A methionine at the end of a helix, with a glycine-lined hollow beside it and arginines nearby, marks the binding site on this target, a 3-phosphoshikimate 1-carboxyvinyltransferase domain protein from Leptospira. An 82-residue minibinder faces the site with one helix and part of a beta sheet. Every structure and effect described here comes from a computed prediction of the interface, not from measurement.

Target sequence: MIPKKTKLKSREIEVPGDKSLSHRSVLFAALSKGKSKVTGFLEAEDPLNTMSAFAKLGLKVQKVKPGEYEFESPGKNKLVSPNVDLDFGNAGTGIRLSAGLICGLPGINATLTGDNSLKKRPMGRIIKPLSSMGASIVGLGEKETAPLKIEGKN

Starting binder, the first baseline: SFITLADVDPDRVVFFDEDDTGSVYALAYAFRDDDGRPMYRIVATAGGRQVIYDLPASEDSADEAAIFAEMLYLFADRVEDQ

Co-folded model of the target and the binder:
Amino acid sequence: MIPKKTKLKSREIEVPGDKSLSHRSVLFAALSKGKSKVTGFLEAEDPLNTMSAFAKLGLKVQKVKPGEYEFESPGKNKLVSPNVDLDFGNAGTGIRLSAGLICGLPGINATLTGDNSLKKRPMGRIIKPLSSMGASIVGLGEKETAPLKIEGKN
Amino acid sequence: SFITLADVDPDRVVFFDEDDTGSVYALAYAFRDDDGRPMYRIVATAGGRQVIYDLPASEDSADEAAIFAEMLYLFADRVEDQ
Repeated sequence: MIPKKTKLKSREIEVPGDKSLSHRSVLFAALSKGKSKVTGFLEAEDPLNTMSAFAKLGLKVQKVKPGEYEFESPGKNKLVSPNVDLDFGNAGTGIRLSAGLICGLPGINATLTGDNSLKKRPMGRIIKPLSSMGASIVGLGEKETAPLKIEGKN
Repeated sequence: SFITLADVDPDRVVFFDEDDTGSVYALAYAFRDDDGRPMYRIVATAGGRQVIYDLPASEDSADEAAIFAEMLYLFADRVEDQ
């Protein structure tokens, strides 16, 4: 079995209604200084929450038409600490991938949270590996759960 | 040396993804540790280096291994574009 999918590090990406690829397209757009175009974006609550979270980190987002977005990132070193908690709703994929990205952003402090269901999900499985690699990330909830507090490293 | 897709038995590959040049930046595959326990090896390649994390596979799905591979890549890709 070869589970290869779309080339997500392209400036122009088709993510044909796929939830996982839709989350990832936002994150890769945020890392890539300049403009990106995504088509086939799944306009469900979970990927849209991830998009909204990254807009609060400074990713410019423009909806062109249903399922088609243009992003513009100032580059990963020019994203900004948000003034509010980043709410991922019920997006387990979104919060986990975003934790990895945000932990690597120098000087960025953020708190990642979600709805009551997401706050019950164990996050130790992402906190431990990220911490072992030098990230500053802690779970503020019981048993290492969201909200996740991240303090960016220099 | 780096772990590449060619080093892994294709039947054990759980997830991989590649950039526009065809270079594999995220890879997850199944293996068994020294005690015979099922594991996933998560491999992220970024900025000329490779990050490896081994995770018990006893209750994990292939989808979660893929999420971890992408997560580790996103963290490891800290090098600023010039």

The first variant changes Arg78 to Val, late in the binder's helix, where the arginine rests against target Gly104. The result is a predicted loss, and the baseline stays. The variant cannot be placed on the target reliably, so it has no contacts to interpret. A short, beta-branched side chain may reach too little of the target while also suiting a helix poorly.

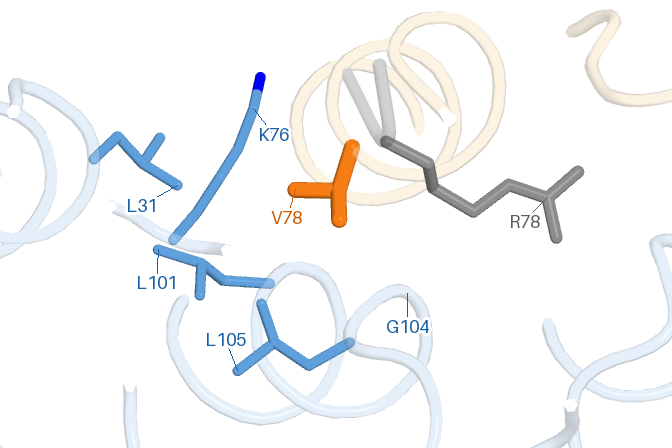
Arg78 to Val, with the old side chain in gray, the new one in orange, and target Leu31, Lys76, Leu101, Gly104 and Leu105 in blue. In every panel, a dashed line is a polar contact in that particular model; the text goes by what most predictions agree on, which may be fewer bonds.

Asp81 to His alters the end of the same helix, where the aspartate only grazes target Lys76. This brings a predicted gain, and His81 joins the baseline. The histidine is just as peripheral, but the binder shifts: its Ala44, Leu72 and Arg78 now meet target Met133, Pro129 and Leu31, respectively. Binder Tyr25 and Tyr73 leave target Phe28, and Tyr73 loses its hydrogen bond to target Lys9. The benefit may lie in the new seating, though the contacts at position 81 do not explain it.

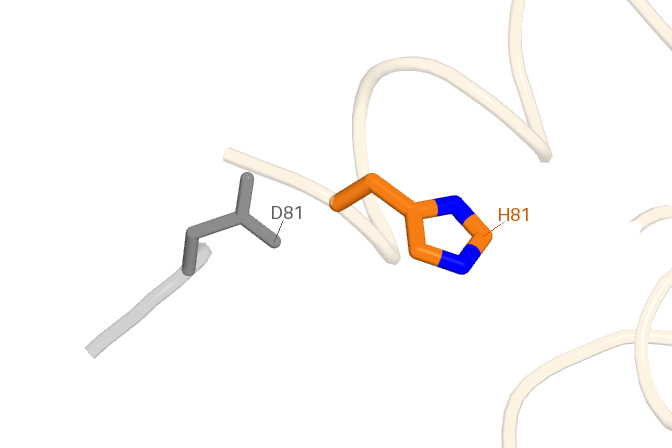
Asp81 to His, with the old binder laid onto the new pose and no target residue near enough to draw.

Ile67 to Glu puts a charge on the binder's helix, where isoleucine lies against target Thr93, Arg96 and Leu97. The prediction is about level, so Ile67 stays. Glutamate still touches Thr93 and Leu97, hydrogen bonds to the threonine and forms a salt bridge with Arg96. These polar interactions may just repay the cost of taking a charged group partly out of water.

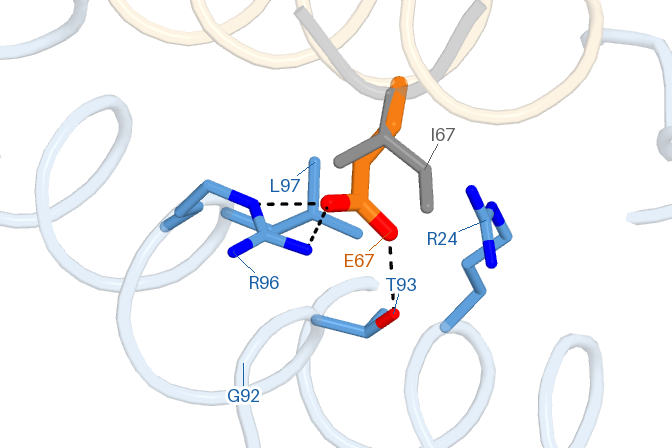
Ile67 to Glu, beside target Thr93, Arg96 and Leu97.

On the binder's fourth strand, Leu55 to Glu replaces a residue that just brushes target Arg125. Neither a gain nor a loss is predicted, and the edit is set aside. Glu55 makes a salt bridge with Arg125 while binder Asp60 loses its own, which suggests one acid simply stands in for another. Binder Glu64 also pairs with target Arg96, but binder Ala44 and Val51 come away from target Met133.

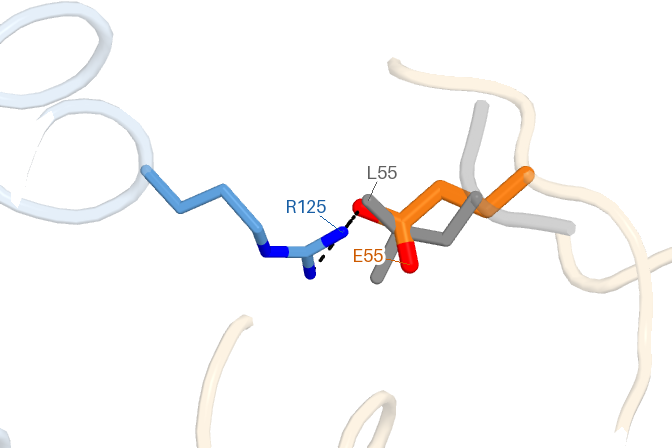
Leu55 to Glu, with target Arg125.

Val51 to Trp enlarges a side chain on the same strand that contacts target Met133. A predicted gain follows, and Trp51 is carried forward. Tryptophan keeps the methionine contact, and its broad ring probably covers that flexible, sulfur-bearing side chain better than valine can. Binder Tyr53 gains a hydrogen bond to the backbone of target Pro129 and binder Phe75 reaches target Gly134, although binder Leu72 leaves Pro129.

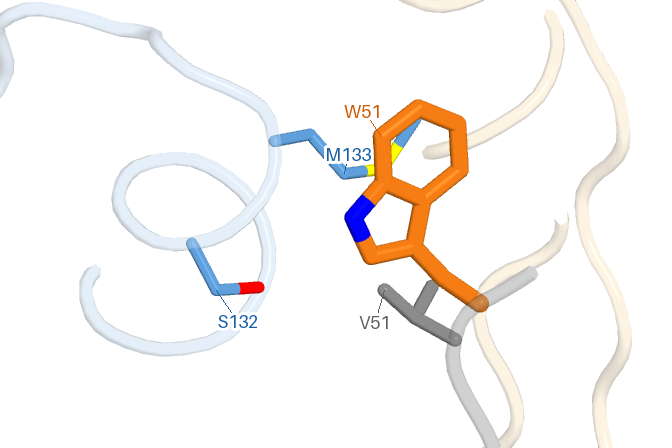
Val51 to Trp, next to target Ser132 and Met133.

Phe75 to Pro edits the binder helix residue that occupies the hollow formed by target Gly100, Cys103, Gly104, Leu130, Met133, Gly134 and Ala135. The variant shows a predicted loss and is dropped. Proline reaches only Gly100 and Cys103. Binder Leu72 regains target Pro129, but binder Tyr53 loses its bond to that residue's backbone and binder Ala44 leaves target Met133. The likely cost is an underfilled hollow, perhaps with strain from proline, which cannot donate a helical hydrogen bond.

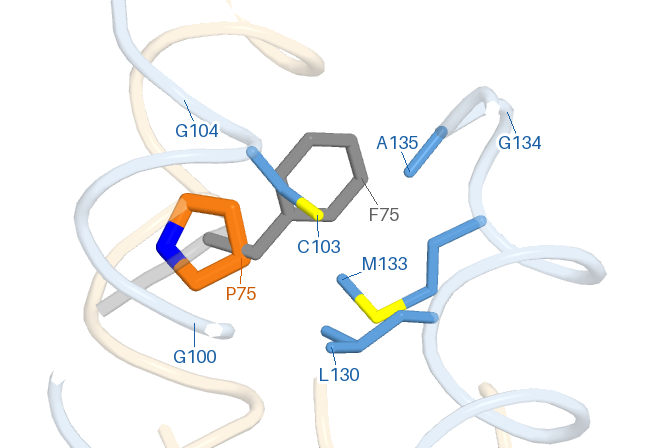
Phe75 to Pro, among target Gly100, Cys103, Leu130 and Met133.

Glu70 to Asp shortens an acid on the binder's helix that touches target Arg24 and Leu97 and forms a salt bridge with the arginine. Little changes in the prediction, and the baseline keeps Glu70. Aspartate preserves these interactions, while binder Asp17 also pairs with Arg24 and binder Leu74 meets target Leu27. The long, flexible arginine can apparently accommodate either length of acid.

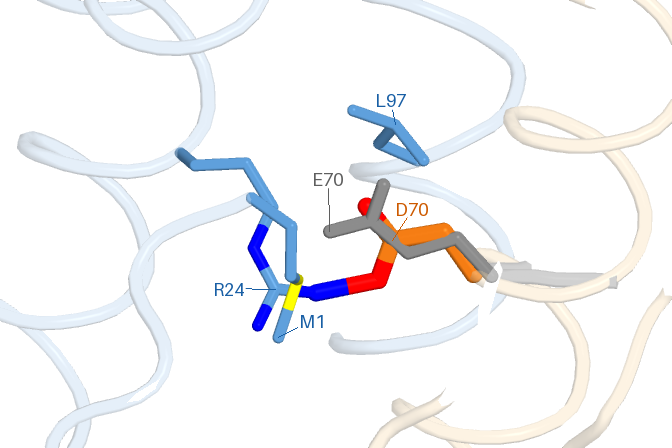
Glu70 to Asp, with target Arg24 and Leu97.

In a binder loop, Asp60 to Val replaces the salt bridge partner of target Arg125. The predicted loss is large, so Asp60 remains. Valine hardly reaches the arginine, and the binder moves. Its Tyr53 loses hydrogen bonds to target Pro129 and Ser132, and its Ala44 leaves target Met133. A backbone hydrogen bond between binder Glu59 and Arg125 does not compensate, nor do new contacts from binder Glu64 and Phe68 to target Arg96. The original charge pair probably holds this side of the interface in register.

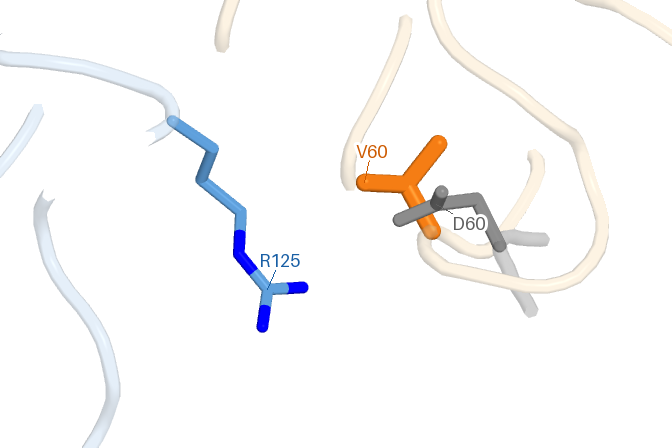
Asp60 to Val, beside target Arg125.

Phe75 to His changes the ring that the binder sets between target Gly100, Cys103, Leu130, Met133 and their neighbors. It gives a predicted loss and is not kept. Histidine retains much of the packing and hydrogen bonds to the backbone of Met133, but no longer touches target Gly104 or Gly134. Elsewhere, binder Arg78 meets target Lys153. A smaller, more polar ring seems a poorer match for this largely nonpolar hollow, even with the added bond.

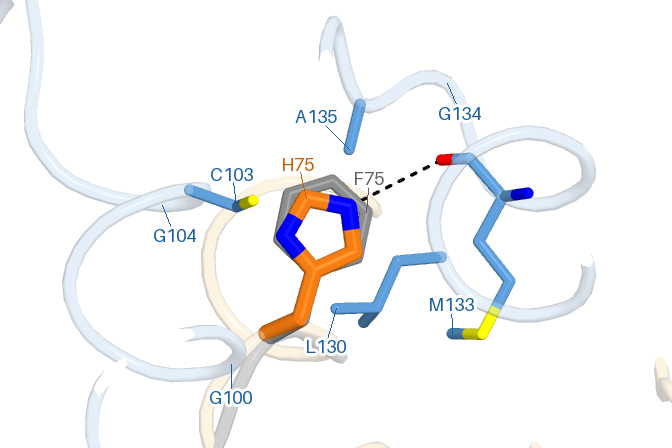
Phe75 to His, with target Gly100, Gly104, Met133 and Gly134.

Phe75 to Ile offers the same target hollow an aliphatic side chain in place of the phenyl ring. Here there is a large predicted loss, and the baseline is unchanged. Isoleucine touches target Cys103, Leu130 and Met133 but misses the glycines and Ala135. Binder Leu74 reaches target Gly100 and binder Arg78 bonds to the Cys103 backbone, while binder Tyr53 loses its bond to target Pro129. Hydrophobicity alone appears insufficient, as a branched side chain cannot lie flat against the backbone that glycines expose.

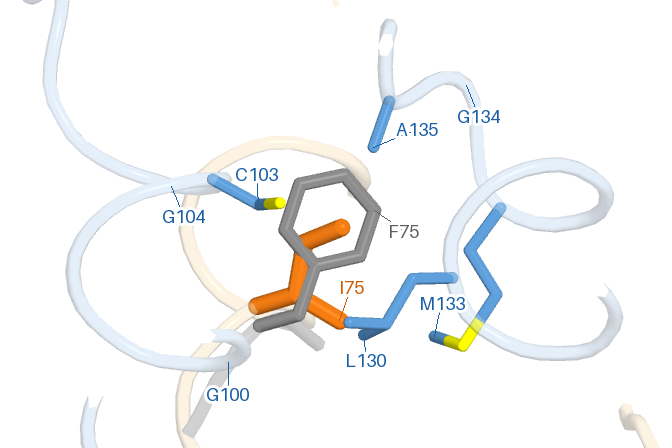
Phe75 to Ile, among target Cys103, Gly104, Leu130 and Met133.

Phe75 to Tyr adds a hydroxyl to the binder ring that spans the hollow from target Gly100 to Ala135. The variant is predicted to do about as well as the baseline, which retains Phe75. Tyrosine keeps the ring's contacts except target Gly134 and hydrogen bonds to the backbones of target Met133 and Ala135. Meanwhile, binder Ala44 leaves Met133 and binder Tyr53 loses its bond to target Pro129. The shared ring shape probably preserves the fit, with the new bonds roughly paying for burial of the hydroxyl.

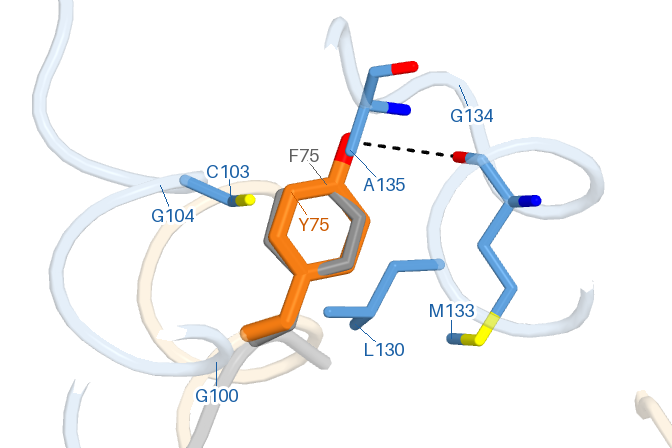
Phe75 to Tyr, with target Gly100, Met133, Gly134 and Ala135.

Trp51 to Met places a flexible chain on the binder's fourth strand, where the indole ring lies over target Met133. A large predicted loss results, and Trp51 stays. Met51 still touches the target methionine, but the binder repositions. Its Val13 and Phe16 meet target Pro3 and its Asp17 bonds to the backbone of target Thr6, while its Ala44 leaves Met133 and its Tyr53 loses hydrogen bonds to target Pro129 and Ser132. The rigid bulk of tryptophan may therefore help seat the neighboring residues too.

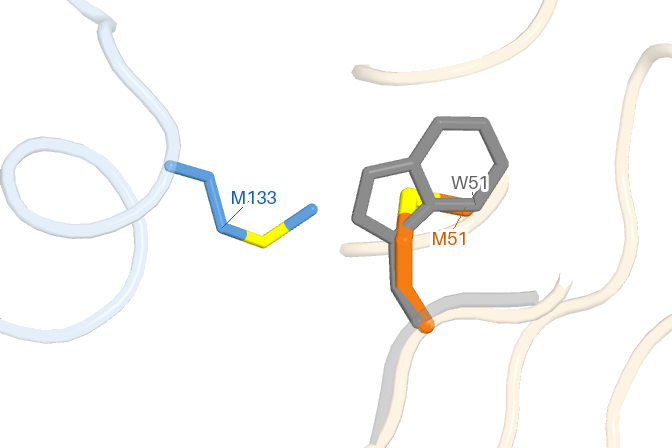
Trp51 to Met, beside target Met133, with the old binder laid onto the new pose.

Leu72 to Glu introduces an acid where the binder's helix touches target Met133. The predicted effect is roughly neutral, and the edit is not adopted. Glutamate lies along target Pro129 and Met133. Binder Trp51 gains contact with target Ser132, and binder Tyr53 and Leu55 with target Arg125, but Tyr53 loses its bonds to Pro129 and Ser132, and binder Phe68 leaves Pro129. The glutamate's methylene groups may substitute for leucine, with the surrounding changes cancelling out.

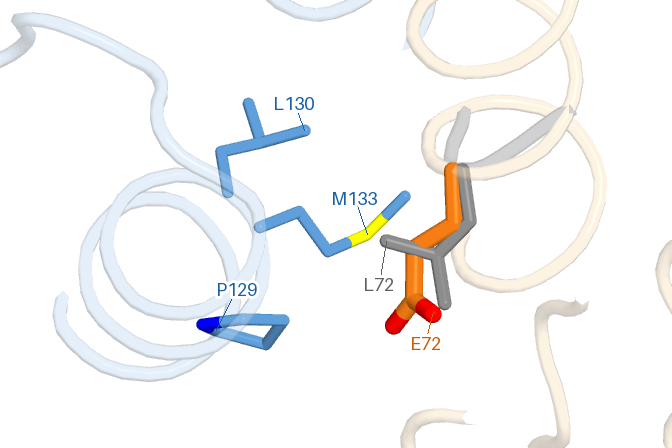
Leu72 to Glu, with target Pro129, Leu130 and Met133.

Phe75 to Trp gives the binder a double ring where phenylalanine contacts the target's glycines, Cys103, Leu130, Met133 and Ala135. The outcome is a large predicted loss, leaving Phe75 in place. Tryptophan keeps all of these partners except target Gly104, so the contacts alone do not explain the size of the effect. The indole may be too bulky to settle into the hollow.

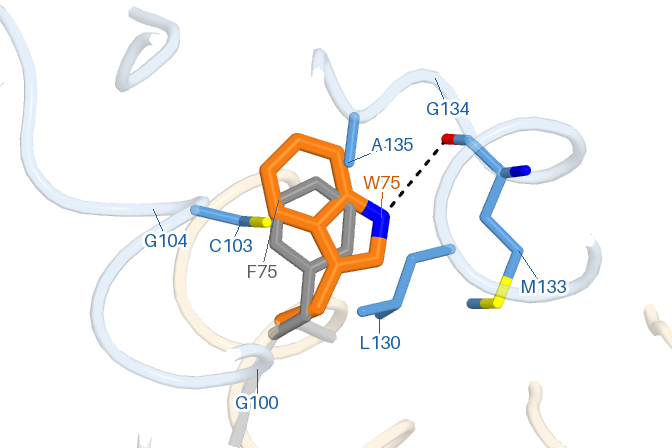
Phe75 to Trp, among target Gly100, Cys103, Gly104, Leu130 and Met133.

Ile67 to Thr puts a smaller, more polar residue where the binder's helix meets target Thr93, Arg96 and Leu97. No appreciable change is predicted, and Ile67 is retained. Threonine keeps Arg96 and Leu97 but not Thr93, and binder Arg78 picks up target Lys153. Together with the glutamate variant, this suggests that position 67 tolerates a range of sizes and polarities.

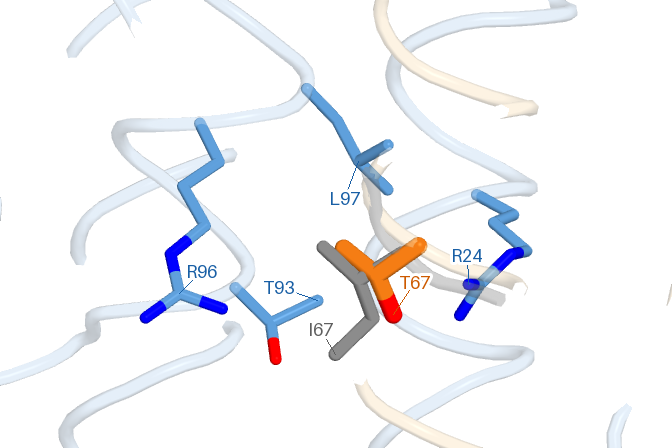
Ile67 to Thr, next to target Thr93, Arg96 and Leu97.

Arg78 to Leu replaces a binder helix residue that, in the current baseline, touches target Lys76 and Gly104 and hydrogen bonds to the glycine's backbone, with its positive charge close to the lysine's. This yields a predicted gain, and Leu78 enters the baseline. Leucine nestles among target Leu31, Leu101, Gly104 and Leu105. Binder Leu72 adds target Pro129 and Leu130, binder Phe75 trades target Gly134 for Lys153, and binder Leu74 gives up Leu101. Relief of charge repulsion may help, but valine also removes the charge and gives a predicted loss on the starting baseline. Leucine's longer reach into the nonpolar patch and its better fit to a helix are thus likely to matter.

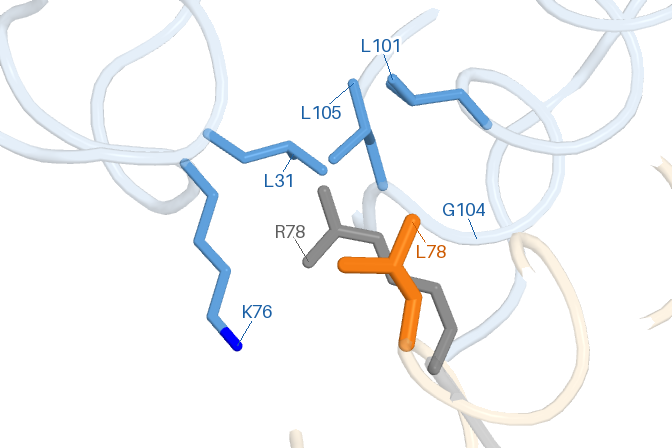
Arg78 to Leu, with target Leu31, Lys76, Leu101, Gly104 and Leu105.

Arg49 to Val changes a residue on the binder's fourth strand that has no lasting contact with the target. The prediction is essentially flat, so Arg49 stays. Valine likewise finds no stable partner, and binder Leu72 slips off target Pro129. This position probably lies too far outside the interface to contribute much.

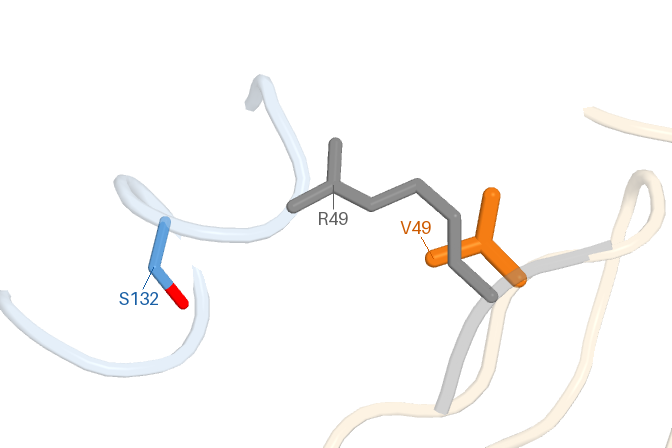
Arg49 to Val, with target Ser132.

The best design overall carries Asp81 to His, Val51 to Trp and Arg78 to Leu. It shows a large predicted gain over the start, and its interface is modelled with confidence.

Final binder sequence: SFITLADVDPDRVVFFDEDDTGSVYALAYAFRDDDGRPMYRIVATAGGRQWIYDLPASEDSADEAAIFAEMLYLFADLVEHQ

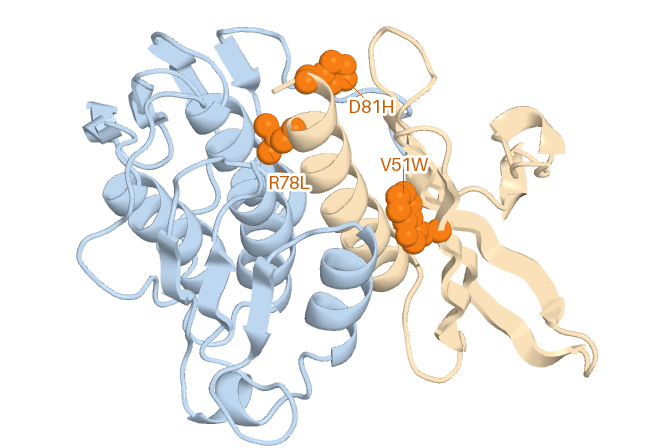
The whole final complex, with the target in pale blue, the binder in pale orange and the side chains that differ from the start as orange spheres.

Against this target, the predictions favor a closely fitted nonpolar center with charge pairs at its margins. Binder position 75 needs a six-membered aromatic ring, Phe or Tyr, in the glycine-lined hollow. Position 51 does best with Trp against target Met133, and position 78 with Leu against the target's leucine cluster. An acid should face target Arg125, as binder Asp60 does, and either Glu or Asp at binder position 70 can pair with target Arg24. Binder His81 is favored too, though its role appears indirect, while positions 49, 55, 67 and 72 accept the substitutions tried without clear benefit. The predictions argue against Pro or His and especially Ile or Trp at 75, Met at 51, Val at 78, and exchanging the acid at 60 for Val.